Biochemist: The target is an ATPase from Gammaproteobacteria, possibly a single domain of it: MRLIFMGSNTLAEGFALLGFETFPNATLETVENVLSELLKKQSKALVFLEDSLTTGSAFLQARSEATGIIITEIPALNKPDSYKPSVEELVEKVLGSAVL

The starting design is an 85-residue minibinder: DNILREILEELKKEYEEVIEEDGKVSKEKKKELIEKIEMLIAGIADAVVYVVYNVDDDIKIKKLEEIKELLKETVELLEEVYDAN

Predicted structure:
């Protein structure tokens, strides 16, 4: 499975340390090209996209079809507070409230 | 993050409990597990973002390497669940 990050240069540096294939300062054209390649090759991939990049025909196809492509959206850089509640929701779904 | 690791270990346990004797997982159970694993992956991504912006450069790389191990194990579980019939 390919690990791909497309977004800002700062986050790309962090994800590169995790072993991700990164596309720093990615544009919508970058995303369309990469996702189209993955769809053509029927590649399995985990793709991290910043919110501003979540558009285009290849993106919609990857999201809507039974593909091996998993897209994780990352909130915009200047709004760090917007990301914080998802872990608590996941804990409740998986571990239950009593574990906390 | 310890809580993310606890979630991963519980999802591994859930997968082992829902896999049937013939090595198959029901379509509904498979979908449920994949959704939970995807939520865990989103939580790991959030942890990376937090470290990149909030942790001093001196220890940032070490923290990211710890998250790398967690992510690697999570991706391995995801691939296993996807391949289950």

How does it sit?

Structural biologist: Binder helix 1 lies against the target helix bearing L90, V91, V94 and L95. Helix 2 reaches from there across the target's L11, F15 and F48, while helix 3 runs from the target's L18 and F20 to M1 and K44. The interface is mostly hydrophobic. All these structures and binding effects are computed, so however reasonable they look, none is a measurement.

Biochemist: With that design as the reference, what does the binder mutant E6H/E38W/L71Q do?

Structural biologist: E6 grazes the target's L95, E38 rests on its I70, and L71 on its F20. The predicted effect is strongly negative. No reliable pose emerges, so there are no new contacts to interpret. A bulky tryptophan or a polar glutamine beside the phenyl ring could be responsible.

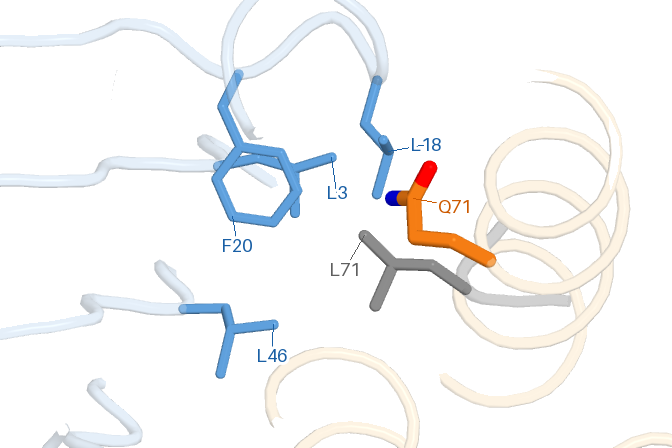
L71Q near target L3, L18, F20 and L46, with the old side chain gray, the new one orange and target residues blue. Each close-up shows one of several predicted models, with close polar atoms joined by dashes; the text counts only contacts that most of the models share.

Biochemist: What about V18I/V25I/M39I/Y82M?

Structural biologist: Neither valine has a lasting target contact. M39 lies against the target's E89, L90 and K93, and Y82 against I70. This mutant scores above the reference and replaces it. I39 trades the target's E89 for V94, a more fitting hydrophobic neighbor, and flexible M82 settles against target M1 and G68. Either could help, though the substitutions are not separated.

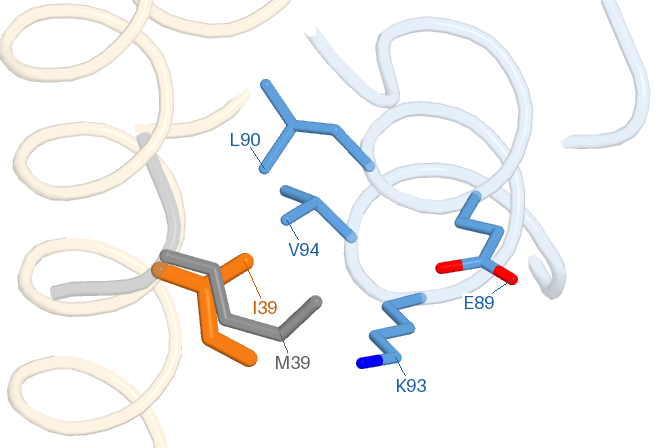
M39I beside target E89, L90, K93 and V94.

Biochemist: And Y15F/I18V/I39V/D56P on that background?

Structural biologist: Only I39 engages the target, at L90, K93 and V94. The prediction is essentially unchanged, so the reference stays. V39 loses L90 but keeps the others, suggesting that a smaller branched side chain suffices.

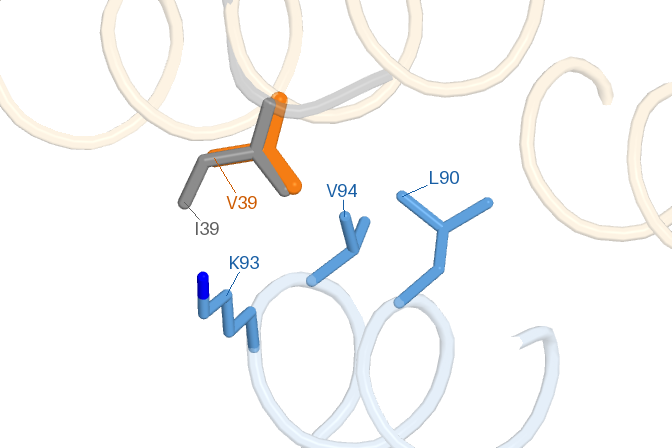
I39V with target L90, K93 and V94.

Biochemist: How does I7V/K27E/L70V fare?

Structural biologist: I7 nestles among the target's L90, V91, V94 and L95, while binder K27 and L70 are off the interface. It scores level with the reference and is not kept. V7 retains only V91 and L95, so this part of helix 1 apparently tolerates looser packing.

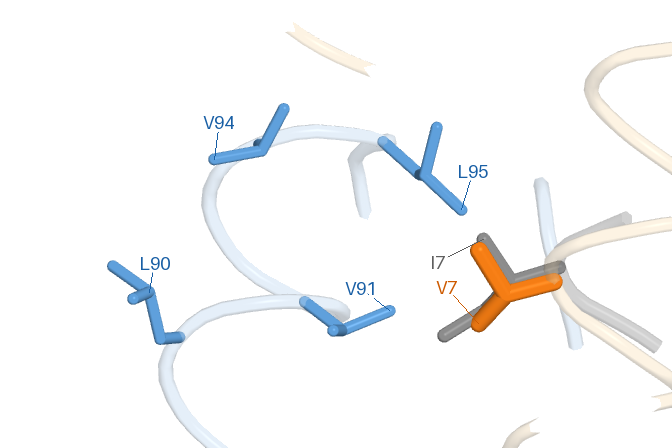
I7V among target L90, V91, V94 and L95.

Biochemist: Next is E38L/L64F/L78Q/E79F.

Structural biologist: E38 touches the target's I70, and L64 its L17 and L18. L78 and E79 both meet target M1, with E79 hydrogen-bonding to its backbone. Here the predicted effect is negative. L38 hardly reaches I70, F64 adds G14, and Q78 moves to I70. F79 lies on M1, K44 and I70 but cannot make the hydrogen bond, and binder M82 loses its contacts. Disruption around M1 may outweigh the added aromatic surface.

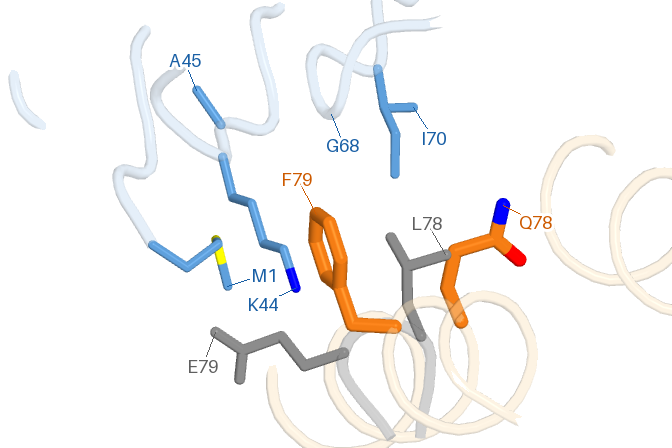
E79F and L78Q near target M1, K44, A45, G68 and I70.

Biochemist: What happens with E10D/V48A/V52I?

Structural biologist: E10 leans on the target's L95, V48 on F15 and L18, and V52 on T10 and L11. The predicted effect is positive, making this the reference. D10 leaves the interface, A48 keeps F15, and I52 covers L11, G14 and F15. Binder V49 also gains target F15 and I74, and I67 gains L18. Glycine has no side chain, so G14 leaves room for isoleucine. Trimming one position while enlarging another plausibly seats helix 2 better.

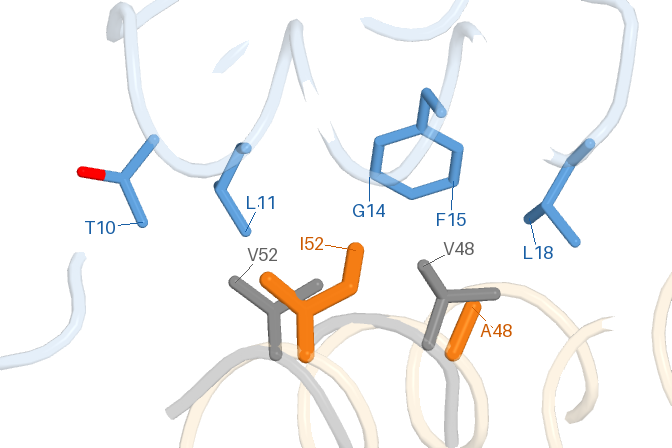
V52I and V48A against target T10, L11, G14, F15 and L18.

Biochemist: Then E38N/V51L/N54Y?

Structural biologist: E38 sits on the target's I70, V51 has no steady partner, and N54 brushes target Y83. The mutant scores below the reference. Y54 reaches L77 and P80, but N38 nearly loses I70, and a backbone hydrogen bond between binder Y50 and target Y83 disappears. Those losses may exceed what the new ring offers.

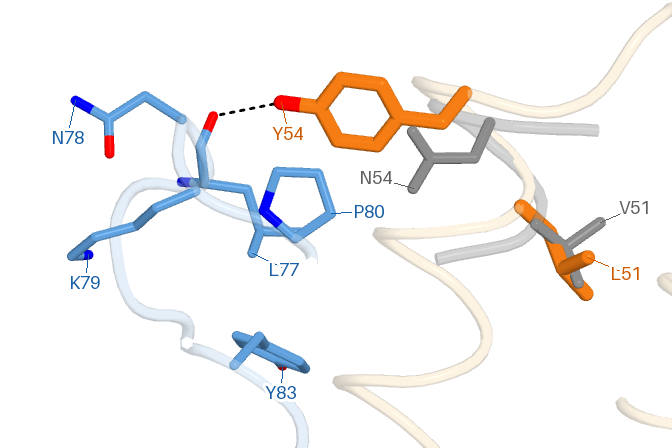
N54Y and V51L near target L77, N78, K79, P80 and Y83.

Biochemist: What is predicted for I52E/K68E/D83G?

Structural biologist: I52 covers the target's L11, G14 and F15, K68 lies along L18, and D83 forms a salt bridge with K44. A large negative effect is predicted. E52 loses F15 and brings a carboxylate to a hydrophobic patch, where shedding its water is probably costly. E68 still touches L18, but G83 gives up the salt bridge, another likely penalty.

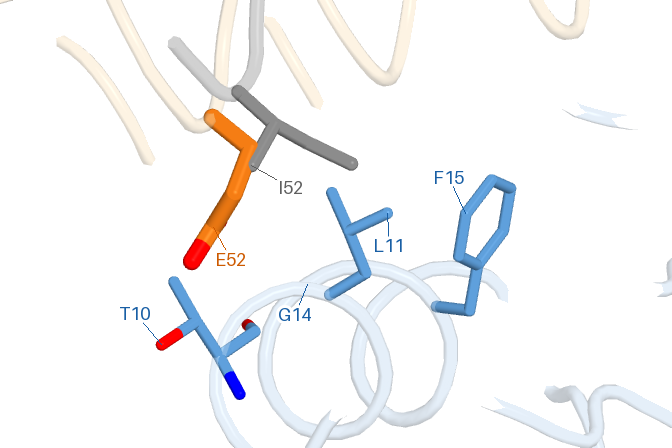
I52E beside target T10, L11, G14 and F15.

Biochemist: And D46S/L64I/K68R/E79R?

Structural biologist: D46 contacts the target's Y83, including through a backbone hydrogen bond. L64 touches target L17 and L18, K68 touches L18, and E79 bonds to the backbone of M1. This one comes out below the reference in the predictions. I64 and R68 keep their partners, but S46 only skims Y83 and V87, and R79 touches M1 without bonding. Binder Y50's bond to Y83 goes too, so lost polar anchoring is a reasonable explanation.

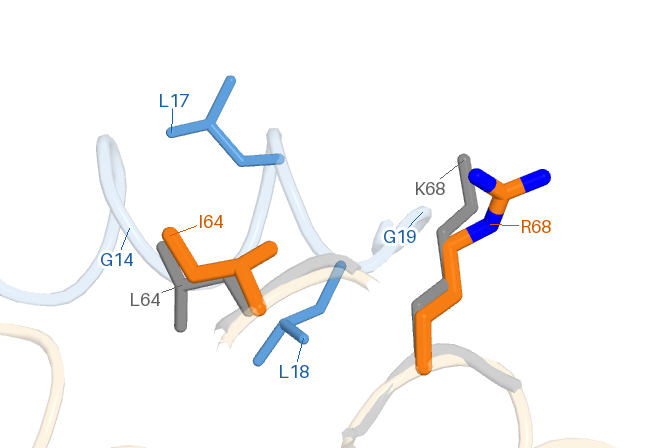
L64I and K68R near target G14, L17, L18 and G19.

Biochemist: Where does I3S/D46I/Y50I/N54F land?

Structural biologist: I3 touches the target's V91. D46 and Y50 both make backbone hydrogen bonds with target Y83, which N54 just reaches. The mutant scores above the reference and is carried forward. The pose shifts: I50 meets L90, F54 and binder V49 meet L77, and I46 lightly touches P75 and V94. S3 loses contact, and binder I7 and I39 release V94. Hydrophobic packing seems to more than replace the Y83 bonds, though no single substitution can be credited.

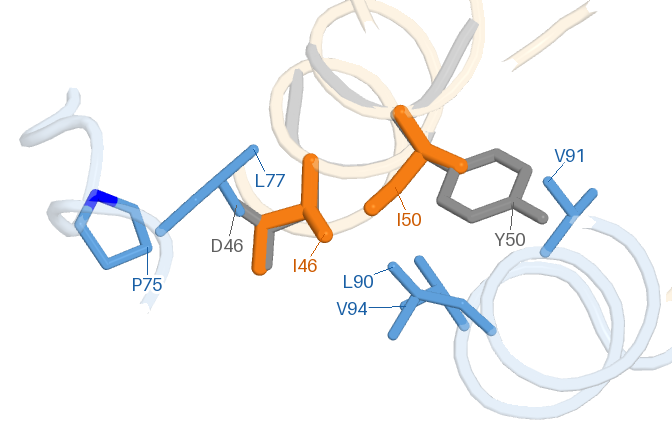
D46I and Y50I with target P75, L77, L90, V91 and V94, the old binder overlaid on the new pose.

Biochemist: From there, what does S3L/I46R/I52L/Y53E do?

Structural biologist: S3 is free, and I46 grazes the target's P75 and V94. I52 covers target L11, G14 and F15, and Y53 covers T10, L11 and L77. The predicted effect is negative. In a shifted pose, L3 gains V91 and R46 lies along P75, Y83 and S86, but L52 loses L11 and E53 loses T10. Poorer shape fit and a new charge around L11 may be the cost.

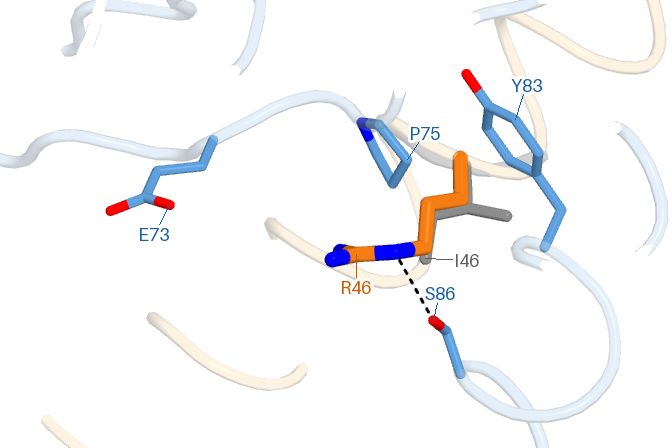
I46R near target E73, P75, Y83 and S86, with the old binder superposed on the new pose.

Biochemist: I52V/F54N/I59D restores two starting residues. What follows?

Structural biologist: I52 occupies the target's L11, G14 and F15 patch, F54 rests on L77, and I59 has no stable contact. It scores far below the reference. The binder moves, V52 ends up at target L17, and N54 only skims P80, D81, Y83 and K84. Binder A48 and V49 both lose F15. The larger hydrophobes probably hold helix 2 in register, although D59 could also matter.

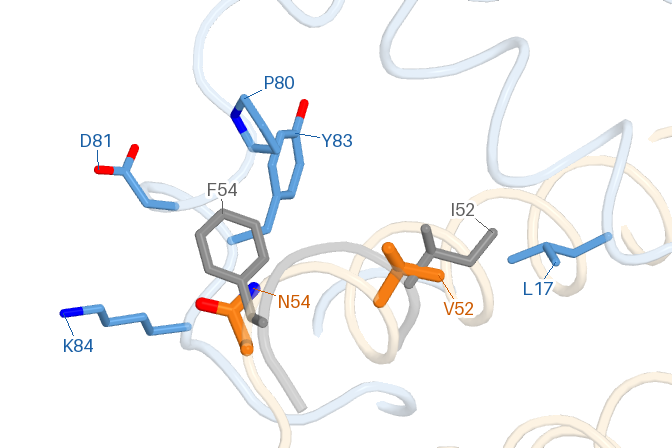
F54N and I52V with target L17, P80, D81, Y83 and K84, the old binder laid over the new pose.

Biochemist: How about V49D/V55A/L64F?

Structural biologist: V49 is surrounded by the target's L11, F15, I74 and L77. V55 touches target V99, and L64 touches L18. The predicted effect is sharply negative. The pose changes, D49 keeps only L11 and L77, A55 loses V99, and F64 adds L17. A charge in that hydrophobic pocket is the likeliest culprit.

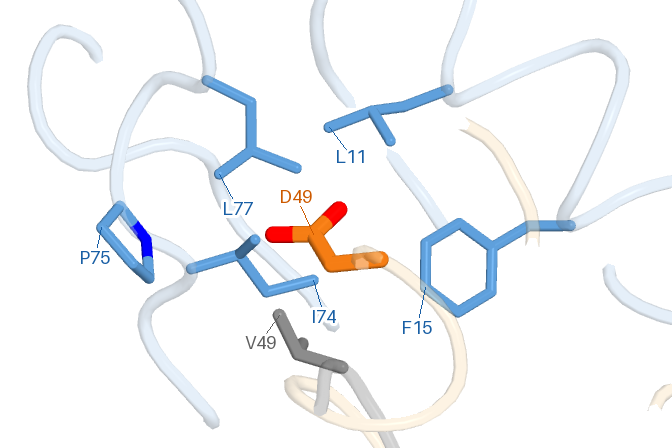
V49D among target L11, F15, I74, P75 and L77.

Biochemist: And N2Q/A48M/I61V/D83S?

Structural biologist: N2 has no regular partner, A48 sits on the target's F15, I61 grazes L17, and D83 pairs with K44. The mutant scores a long way below the reference. Q2 brushes K93 and V61 loses contact. M48 reaches target F15, L18 and F48, yet binder I67 loses L18, which suggests crowding. S83 also forfeits the salt bridge, as glycine did earlier.

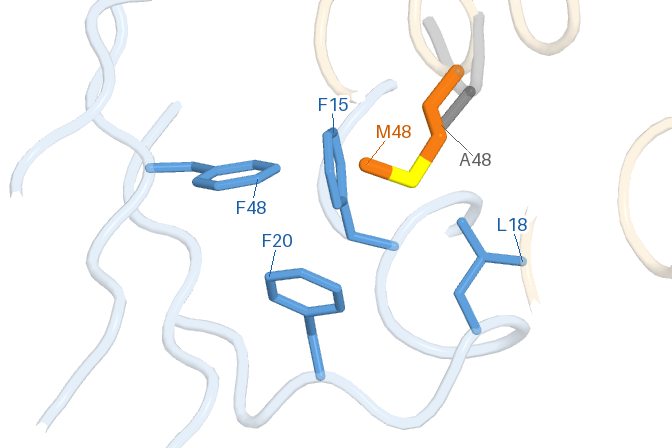
A48M beside target F15, L18, F20 and F48.

Biochemist: What of N2P/I67V/L71T?

Structural biologist: N2 is off the interface, I67 contacts the target's L18, and L71 its F20. The predicted effect is neutral, and the reference stands. P2 stays clear, while V67 and T71 keep the same partners. Threonine's methyl group may provide enough nonpolar surface for F20.

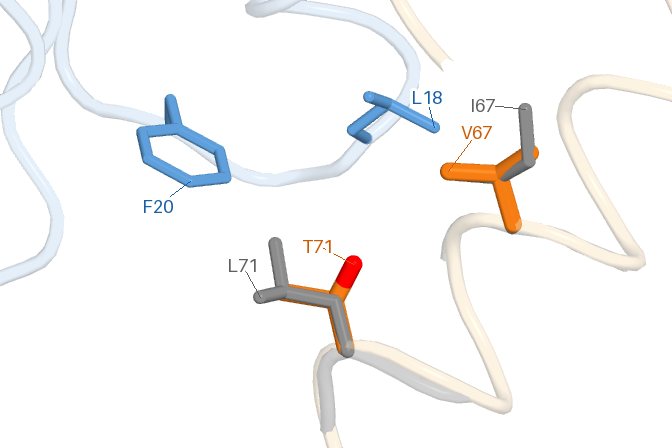
I67V and L71T by target L18 and F20, with the old binder overlaid on the new pose.

Biochemist: What happens with I59M/I61M/L71K/L78Y?

Structural biologist: I59 lacks a steady contact, I61 skims the target's L17, L71 lies on F20, and L78 on M1. This scores far below the reference. Neither methionine engages. K71 leaves F20 and hydrogen-bonds to the backbone of L18, while Y78 extends to target L46. The pose shifts, pulling binder I41 off L46 and A45 off F48. The larger side chains may be displacing helix 2.

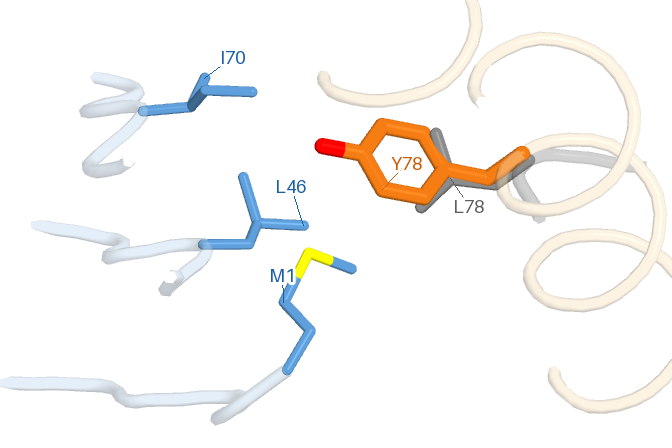
L78Y near target M1, L46 and I70, with the old binder superposed on the new pose.

Biochemist: Which design is best overall?

Structural biologist: The one combining V18I/V25I/M39I/Y82M, E10D/V48A/V52I and I3S/D46I/Y50I/N54F. It scores far above the start, with a confidently predicted interface, and its sequence is: DNSLREILEDLKKEYEEIIEEDGKISKEKKKELIEKIEILIAGIAIAAVIVIYFVDDDIKIKKLEEIKELLKETVELLEEVMDAN

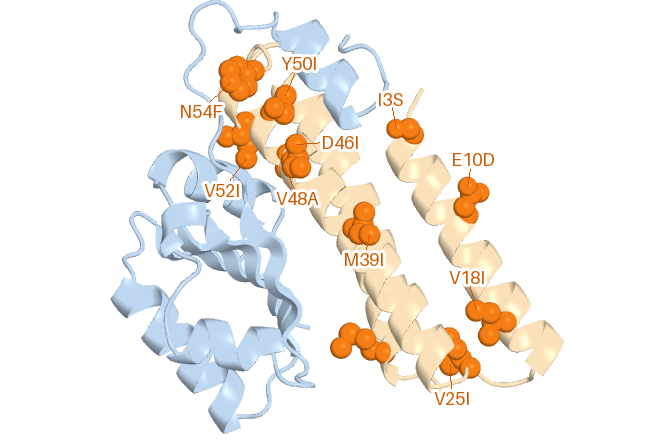
The final complex, with the target pale blue, the binder pale orange and side chains that differ from the start as orange spheres.

Biochemist: So what does this target want from a binder?

Structural biologist: The predictions favor a hydrophobic helix 2 fitted to the target's L11, G14, F15 and L77, with small A48, branched V49 and I52, and aromatic Y53 and F54. Binder I41 and A45 cover target F48, and I50 meets L90. On helix 3, they favor aliphatic contact with target L18, leucine or threonine at 71 against F20, and L78 and M82 beside M1. They also favor keeping E38 at target I70, E79 for the M1 backbone, and D83 for K44. Helix 1 appears to matter less.

Mutants with charges at binder positions 49, 52 or 53, bulk at 48 or 78, or a long polar side chain at 71 all score lower. Since substitutions come in groups, each of these preferences remains an inference.